# Editing an antibody Fv against a bacterial response regulator receiver protein

The starting design was an antibody Fv that sat across helices, strands and loops of its target, a bacterial response regulator receiver protein. All structures and binding effects described here were computed, and none was measured.

Target sequence: MKSIRKIIVVEDEALTAMNLKLQLARFGYNVSNIVPTGEEAIASIEQENPDLILMDIRLAGMLNGIETARQIQTTHKDLPIIFMTGYTDPELQKQAEQLHPLAYVIKPVNIQELKTIISDACIFRSAK

Starting design: VH: QVQLQQSDAELVKPGASVKISCKASGYKFTNYRMHWAKQKPEQGLEWIGYIVPLIGITKYNEKFKGKATLTADKSSSTAYMQLNSLTSEDSAVYFCKREFLPHWGQGTTLTVSS VL: DIQMTQSPASLSVSVGETVTITCRASENINYRLAWYQQKQGKSPQLLVYAADNLEDGVPSRFSGSGSGTQYSLKINSLQSEDFGSYYCQHHLKTILTFGGGTRLEIK

Here is the predicted structure of the unmutated complex.
Amino acid sequence: MKSIRKIIVVEDEALTAMNLKLQLARFGYNVSNIVPTGEEAIASIEQENPDLILMDIRLAGMLNGIETARQIQTTHKDLPIIFMTGYTDPELQKQAEQLHPLAYVIKPVNIQELKTIISDACIFRSAK
Amino acid sequence: QVQLQQSDAELVKPGASVKISCKASGYKFTNYRMHWAKQKPEQGLEWIGYIVPLIGITKYNEKFKGKATLTADKSSSTAYMQLNSLTSEDSAVYFCKREFLPHWGQGTTLTVSS
Amino acid sequence: DIQMTQSPASLSVSVGETVTITCRASENINYRLAWYQQKQGKSPQLLVYAADNLEDGVPSRFSGSGSGTQYSLKINSLQSEDFGSYYCQHHLKTILTFGGGTRLEIK
């Protein structure tokens, strides 16, 4: 069984993203890249081959998090995605569900809740 | 410790409706989908559908559309399944199951008597 | 839709025997399969996840194997507490698919 260890964080707020990286490192997760846009996320996935993406639904740039995730799934259909979201846009959340994410976490992200979700979801990781 | 506590067994007449509850504890209710499954006596398990408690979005096995309605109350960490227009074919044990293994409710037995 | 065919539907065996239960998927499911044990009147209990990983607390006489479309649960040296029903479950994205079940009865 291959565990989730390498994570890409897609978040345009730099302090939020760095705080997530530092907290995740305390639990043994490697945030190998932080990117602020969907375009950069797509490029980073090809280079990094991550185990999980933490994706803000709202991003700077041309693509929002849902559009970004949709494009990623065309080439990486089994790559797990967790969306970071607020309560304020149920229509975007409905669109996100069509992509079958592992989970949603409400911002501000509680690191213990996130760690538990990742641990529980390890059974979705393809073996090869 | 994750626990899913389901409501008590129901004995109902054909044509009635019933609402089964699943109270969650030991985790953040809004972080996980809640699934429901049906098991007729001495038969296998059938997936009914799930709800995303955060926003109330549901997905149903096509067989159960119109039969089952899934809801959730975030303030009480409780998921609900309503079954309508009951017939003897609806007599079964119904389970709630949190997404990801291994967390199941204890089951709720529904008996629809003619 | 992915279909799961579980066999045998029932099996009568004696304590100490070795049992193999199989699940066949209609398409490649890439190890995304769990095995459950269910005692009469109880909820299912996880035995194996991701095809071949034993859940904590499950006796080592249980093992899972397989790949692609075909998966098996093996019980070595069956014990009296092992009688009951067994189910495979596939999880594709957010849809759960169960095998038809295997009733394991004492001979």

Residues are numbered sequentially along each chain, and binder residues are marked heavy or light. In CDR-H3, heavy Phe100 lay against target Leu102, Asp120, Ala121 and Phe124, and heavy Arg98 formed a salt bridge with target Asp120. Target Glu97 made a salt bridge with heavy Arg33 and a hydrogen bond with heavy Tyr50. Aliphatic side chains in CDR-H2 covered the area around target Tyr104, while the light chain reached target His100 and both ends of the target chain. Each trial was made on, and compared with, the best design so far, called the parent.

Trial 1. The edits were light His91 to Glu and light Thr94 to Leu, both in CDR-L3, and predicted binding worsened. Light His91 had rested on target Phe124, whereas Glu only grazed target Arg125. Leu stayed against target His100 but could not make the hydrogen bond that Thr had made there, and heavy Leu54 lost touch with target Tyr87. Either edit could have caused the decline, and neither was kept.

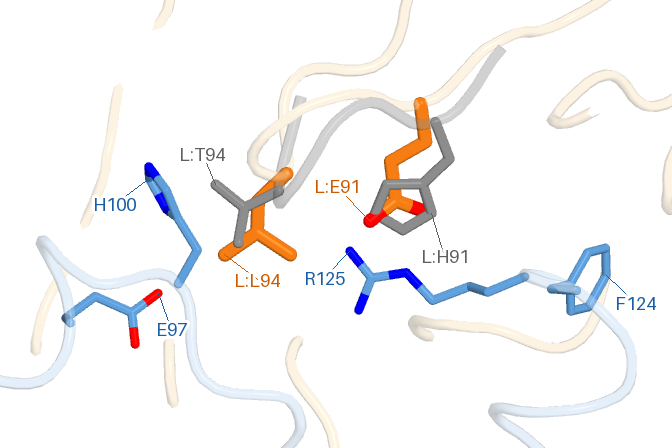
Light His91 to Glu and light Thr94 to Leu, with old side chains in gray, new ones in orange, and target Glu97, His100, Phe124 and Arg125 in blue. The close-ups each come from a single predicted structure, whose polar contacts are dashed; the text counts only contacts that most of the models share.

Trial 2. In the heavy Leu54 to Val variant, the modelled interaction with the target was preserved. The shorter CDR-H2 side chain still met target Tyr104 and Ile106 but no longer reached target Tyr87, while heavy Thr30 came against target Ile106. The Tyr87 contact therefore seemed dispensable. The parent was unchanged.

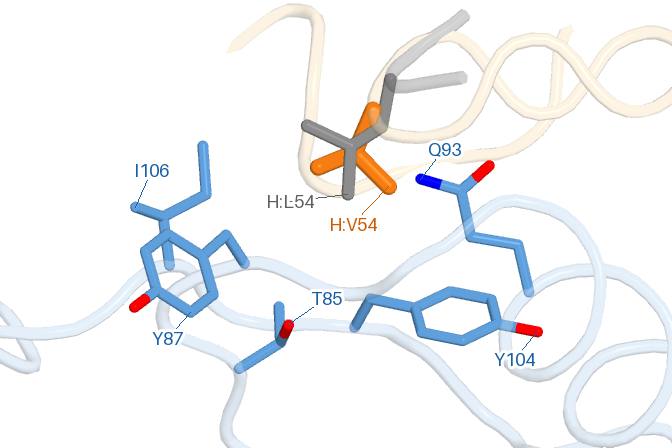
Heavy Leu54 to Val, with target Tyr87, Tyr104 and Ile106.

Trial 3. Light Arg32 to Tyr, in CDR-L1, was a predicted setback. Arg had donated a hydrogen bond to the backbone of target Phe124, and Tyr instead lay along target Arg125 and Ser126. Ring packing on this loop apparently did not make up for the polar contact, and the edit was dropped.

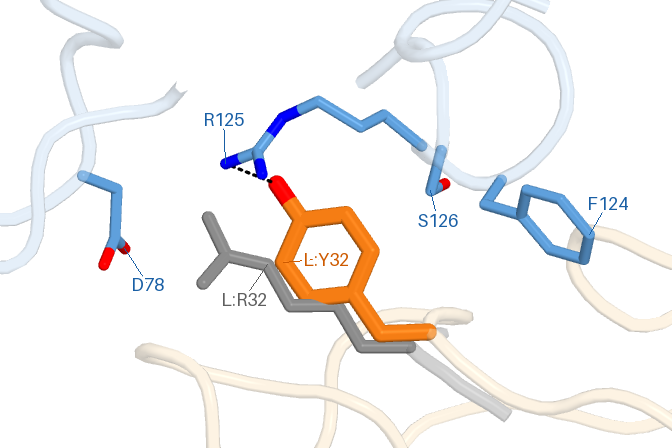
Light Arg32 to Tyr, with target Asp78, Phe124, Arg125 and Ser126.

Trial 4. The edits were heavy Phe100 to Leu and light Tyr49 to Ile, and predicted binding worsened greatly. Leu still touched target Leu102, Asp120 and Phe124 but fell short of Ala121. In the light framework, Ile kept target Ile123 and lost target Met1. Elsewhere, heavy Leu101 gained target Asp120, while heavy Tyr32 left target Ile117 and heavy Leu54 left target Tyr87. The smaller side chains probably filled this largely hydrophobic surface less well than the rings, though the share of each edit was unknown. Both were discarded.

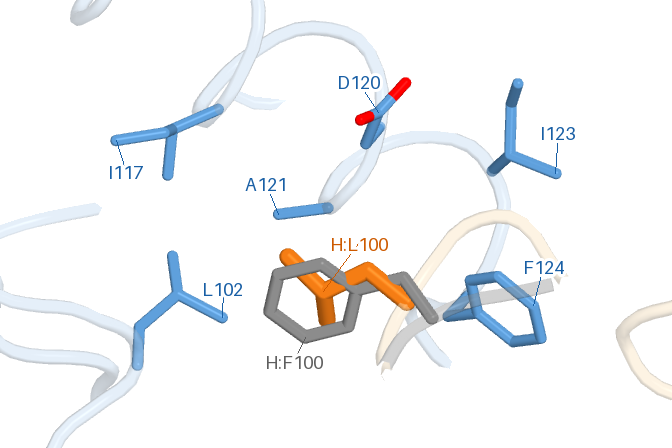
Heavy Phe100 to Leu, with target Leu102, Asp120, Ala121 and Phe124.

Trial 5. In the variant with heavy Tyr32 to Phe and heavy Leu101 to Ser, the computed interaction was strengthened. In CDR-H1, Tyr had touched target Ile117 and hydrogen-bonded to target Asp120; without the hydroxyl, the ring settled on target Thr116 and Ile117. In CDR-H3, Ser gave up Leu's contact with target Ile123 and only brushed target Phe124. Heavy Asn31 gained packing with target Glu113 and heavy Phe100 with target Arg125, while light His91 came off target Phe124. A plain ring may have suited the nonpolar patch on the helix, but neither edit was tested alone. Both were carried forward.

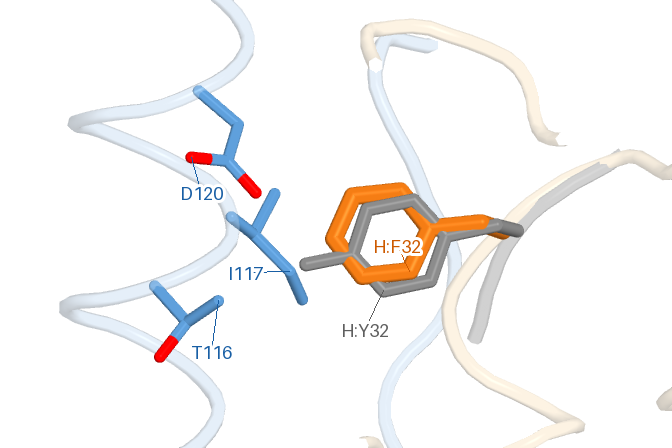
Heavy Tyr32 to Phe, with target Thr116, Ile117 and Asp120.

Trial 6. For heavy Val52 to Leu, in CDR-H2, the prediction was a setback. Val had fitted against target Glu97 and Tyr104, but Leu met only Tyr104, and heavy Asn31 lost its hydrogen bond and packing with target Glu113. New salt bridges, from heavy Lys28 to target Glu113 and from light Arg32 to target Asp78, did not compensate. The compact, branched shape of Val probably fitted better, and it stayed.

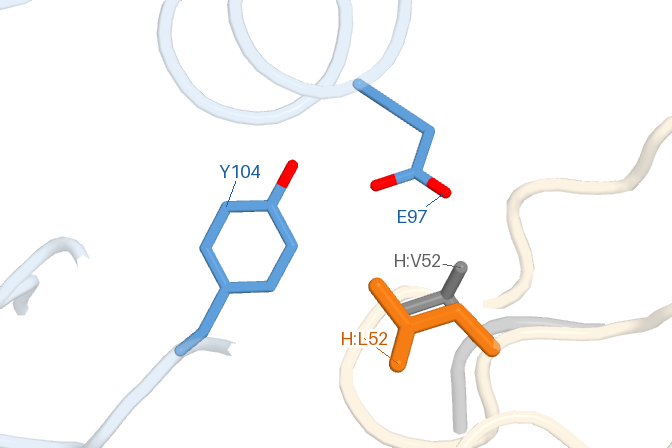
Heavy Val52 to Leu, with target Glu97 and Tyr104.

Trial 7. The edit was light Thr94 to His, and predicted binding improved. In this parent, Thr only skimmed target Glu97 and His100. The new ring lay against target His100 and hydrogen-bonded to the backbone of target His100 and Pro101. Heavy Arg33 also gained a hydrogen bond to the backbone of target Leu102, although heavy Asn31 lost packing with target Glu113. Histidine combines a flat surface with polar nitrogens, which likely suited the exposed backbone of this loop. The edit joined the parent.

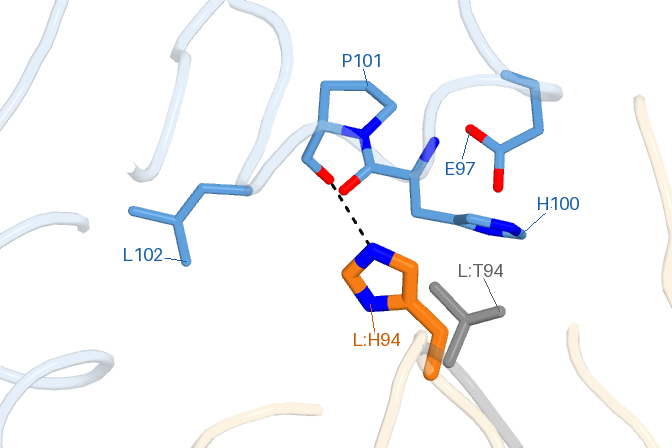
Light Thr94 to His, with target Glu97, His100, Pro101 and Leu102.

Trial 8. With heavy Ile57 to Tyr and heavy Ser101 to Tyr, the modelled interaction was about the same. In CDR-H2, heavy Tyr57 kept Ile's contact with target Glu97 but lost target Lys94. Heavy Tyr101 leaned on target Ile123 and Phe124, where Ser had made little contact, and light His91 gained a hydrogen bond to the backbone of target Phe124. The changes may have cancelled out, or each may have mattered little. Neither edit was kept.

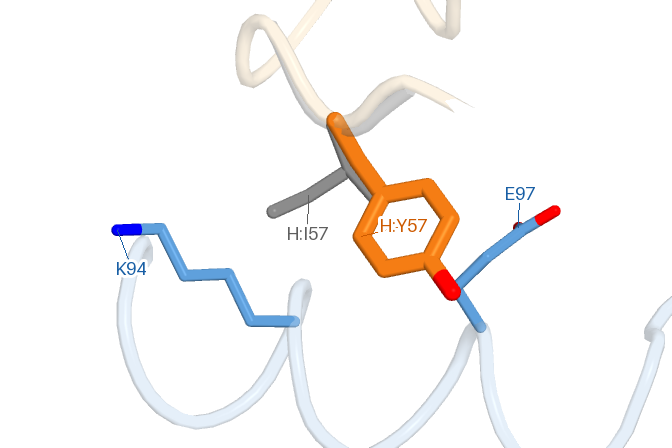
Heavy Ile57 to Tyr, with target Lys94 and Glu97.

Trial 9. Heavy Ser101 to Arg was computed to be a neutral change. Where Ser had hardly reached target Phe124, Arg lay against target Asp120, forming a salt bridge and a hydrogen bond between the backbones. Light Tyr31 gained target Ala127, and light His91 came onto target Phe124 as light Leu46 left it. The extra contacts brought no clear benefit, perhaps because heavy Arg98 already paired with target Asp120. Ser remained.

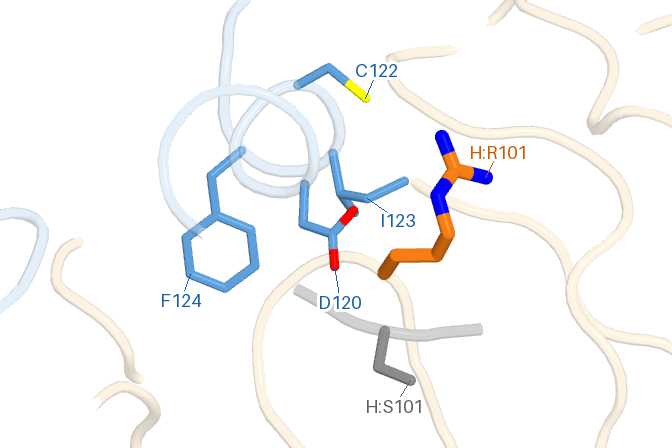
Heavy Ser101 to Arg, with target Asp120, Ile123 and Phe124.

Trial 10. The edit was light Tyr31 to Trp, in CDR-L1, and predicted binding held. Both rings rested on target Lys128, the last residue of the chain. The larger ring found no new partner, and the parent stayed as it was.

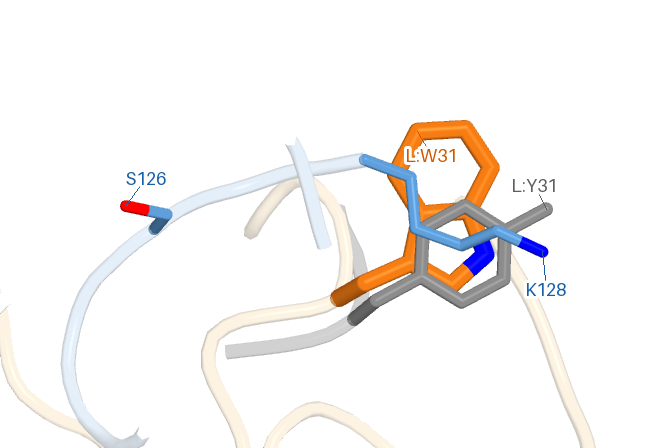
Light Tyr31 to Trp, with target Ser126 and Lys128.

Trial 11. In the variant with heavy Pro102 to Gly and light Tyr31 to Leu, the computed interaction was preserved. Gly, in CDR-H3, kept only a trace of Pro's contact with target Phe124. Leu merely grazed target Ala127 and Lys128, where Tyr had rested on the lysine, and light Arg32 came against target Arg125. Neither loosened contact appeared essential. The edits were not carried forward.

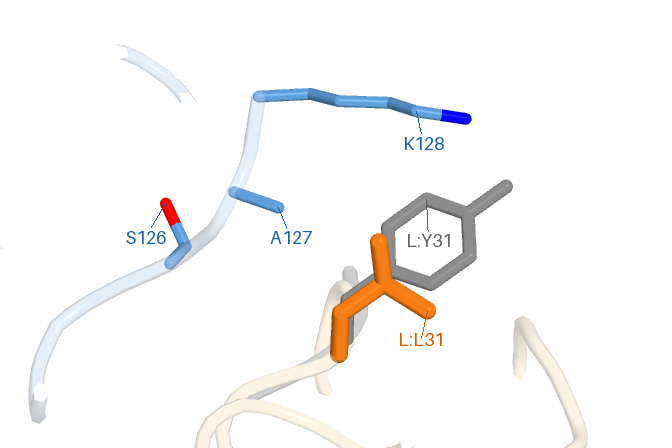
Light Tyr31 to Leu, with target Ser126, Ala127 and Lys128.

Trial 12. Heavy Val52 to Ala together with heavy Ser101 to Leu was a predicted setback. Val had sat against target Tyr104, whereas Ala made no lasting contact. Leu, like Ser, scarcely met target Phe124, and heavy Pro102 came away from that residue. Lost packing at heavy position 52 was a plausible cause, but a cost from Leu could not be excluded. Both edits were dropped.

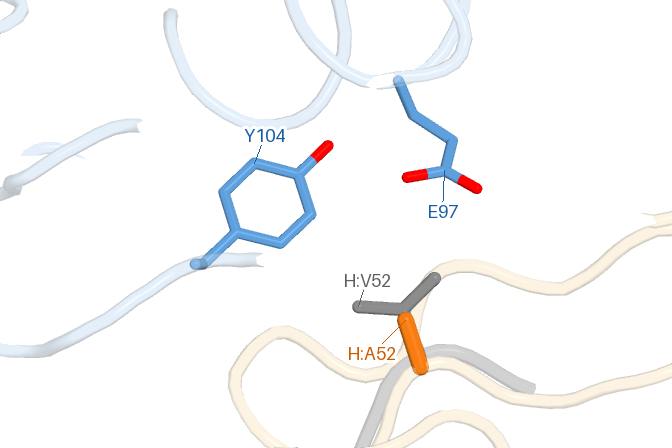
Heavy Val52 to Ala, with target Glu97 and Tyr104.

Trial 13. The edit was heavy Ile55 to Phe, in CDR-H2, and predicted binding improved. Ile had touched only target Gln93. Phe kept that contact and extended to target Tyr104, and heavy Ile57 also came against target Gln93. The ring probably helped by spanning the space between the helix and the aromatic side chain on the neighbouring strand. This design became the parent.

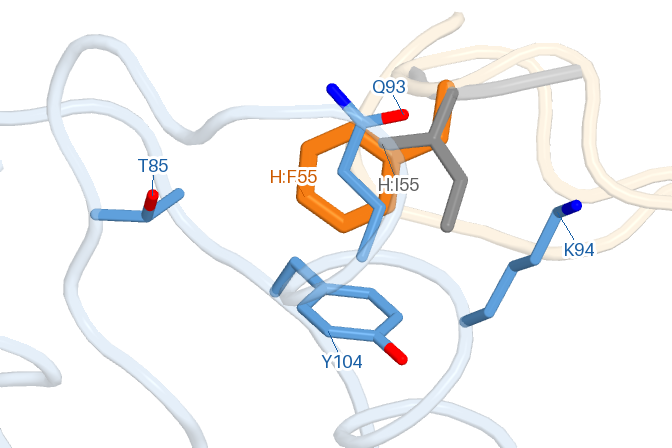
Heavy Ile55 to Phe, with target Thr85, Gln93, Lys94 and Tyr104.

Trial 14. In the heavy Ser101 to Thr variant, the modelled interaction was preserved. Ser's faint contact with target Phe124 gave way to no stable contact, and heavy Pro102 also slipped off that ring. This suggested that the design depended little on either contact, and Ser was retained.

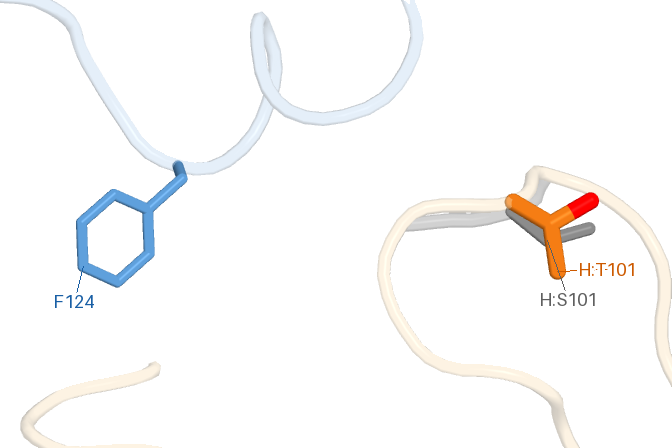
Heavy Ser101 to Thr, with target Phe124.

Trial 15. For heavy Pro102 to Leu, the prediction was a neutral change. Pro had lain against target Phe124, while Leu only brushed target Ile123. As with Gly earlier, the proline ring seemed replaceable. The parent was unchanged.

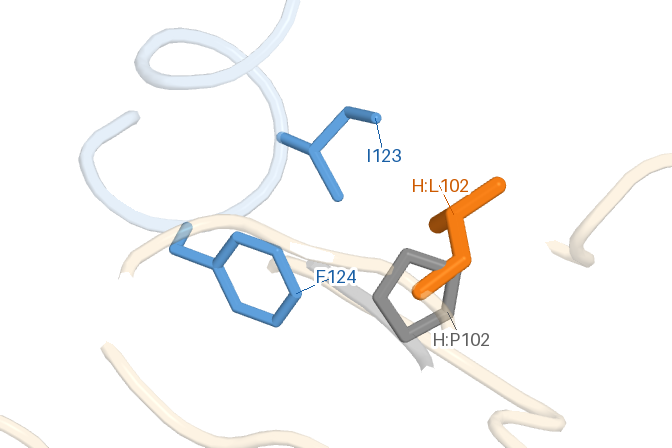
Heavy Pro102 to Leu, with target Ile123 and Phe124.

Trial 16. The edit was heavy Ile57 to Thr, and predicted binding held. Ile had covered target Gln93 and Glu97, and Thr kept only Gln93. This polar face of the helix apparently did not need a large hydrophobic partner at that position. The edit was not adopted.

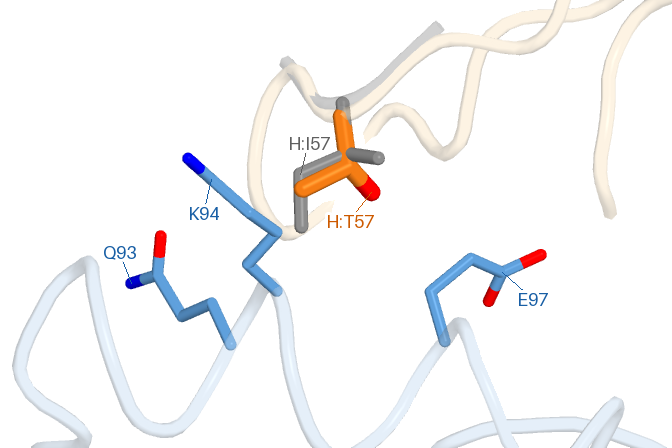
Heavy Ile57 to Thr, with target Gln93, Lys94 and Glu97.

The best design overall came from trial 13 and carried heavy Tyr32 to Phe, heavy Ile55 to Phe, heavy Leu101 to Ser and light Thr94 to His. Its predicted binding was far better than that of the starting design, and its interface was modelled with confidence.

Final design: VH: QVQLQQSDAELVKPGASVKISCKASGYKFTNFRMHWAKQKPEQGLEWIGYIVPLFGITKYNEKFKGKATLTADKSSSTAYMQLNSLTSEDSAVYFCKREFSPHWGQGTTLTVSS VL: DIQMTQSPASLSVSVGETVTITCRASENINYRLAWYQQKQGKSPQLLVYAADNLEDGVPSRFSGSGSGTQYSLKINSLQSEDFGSYYCQHHLKHILTFGGGTRLEIK

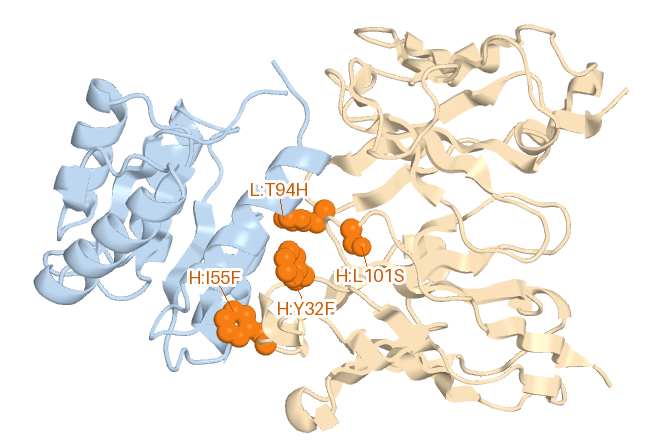
The whole final complex, with the target in pale blue, the binder in pale orange and the side chains that differ from the start as orange spheres.

Against this target, the predictions favored aromatic rings on the hydrophobic patches: heavy Phe55 by target Gln93 and Tyr104, heavy Phe100 among target Leu102, Ala121 and Phe124, and heavy Phe32 on target Thr116 and Ile117. Of these, only Phe55 was tested by a single edit. Beside target Tyr104, heavy position 52 did best with Val, while heavy position 54 accepted Leu or Val.

Around these patches, the predictions favored polar side chains able to reach the target backbone, most clearly light His94 at target His100 and Pro101. Heavy Arg33 and Tyr50 on target Glu97, and heavy Arg98 on target Asp120, were in place at both start and finish, though never edited. Heavy positions 57 and 102 and light position 31 were tolerant, and heavy position 101 did about equally well with Ser, Thr or Arg.

The predictions argued against Leu at heavy position 52 and Tyr in place of light Arg32. They also disfavored light Glu91 paired with light Leu94, heavy Ala52 paired with heavy Leu101 and, most strongly, replacing both heavy Phe100 and light Tyr49 with aliphatic side chains. Added salt bridges were not enough to improve predicted binding.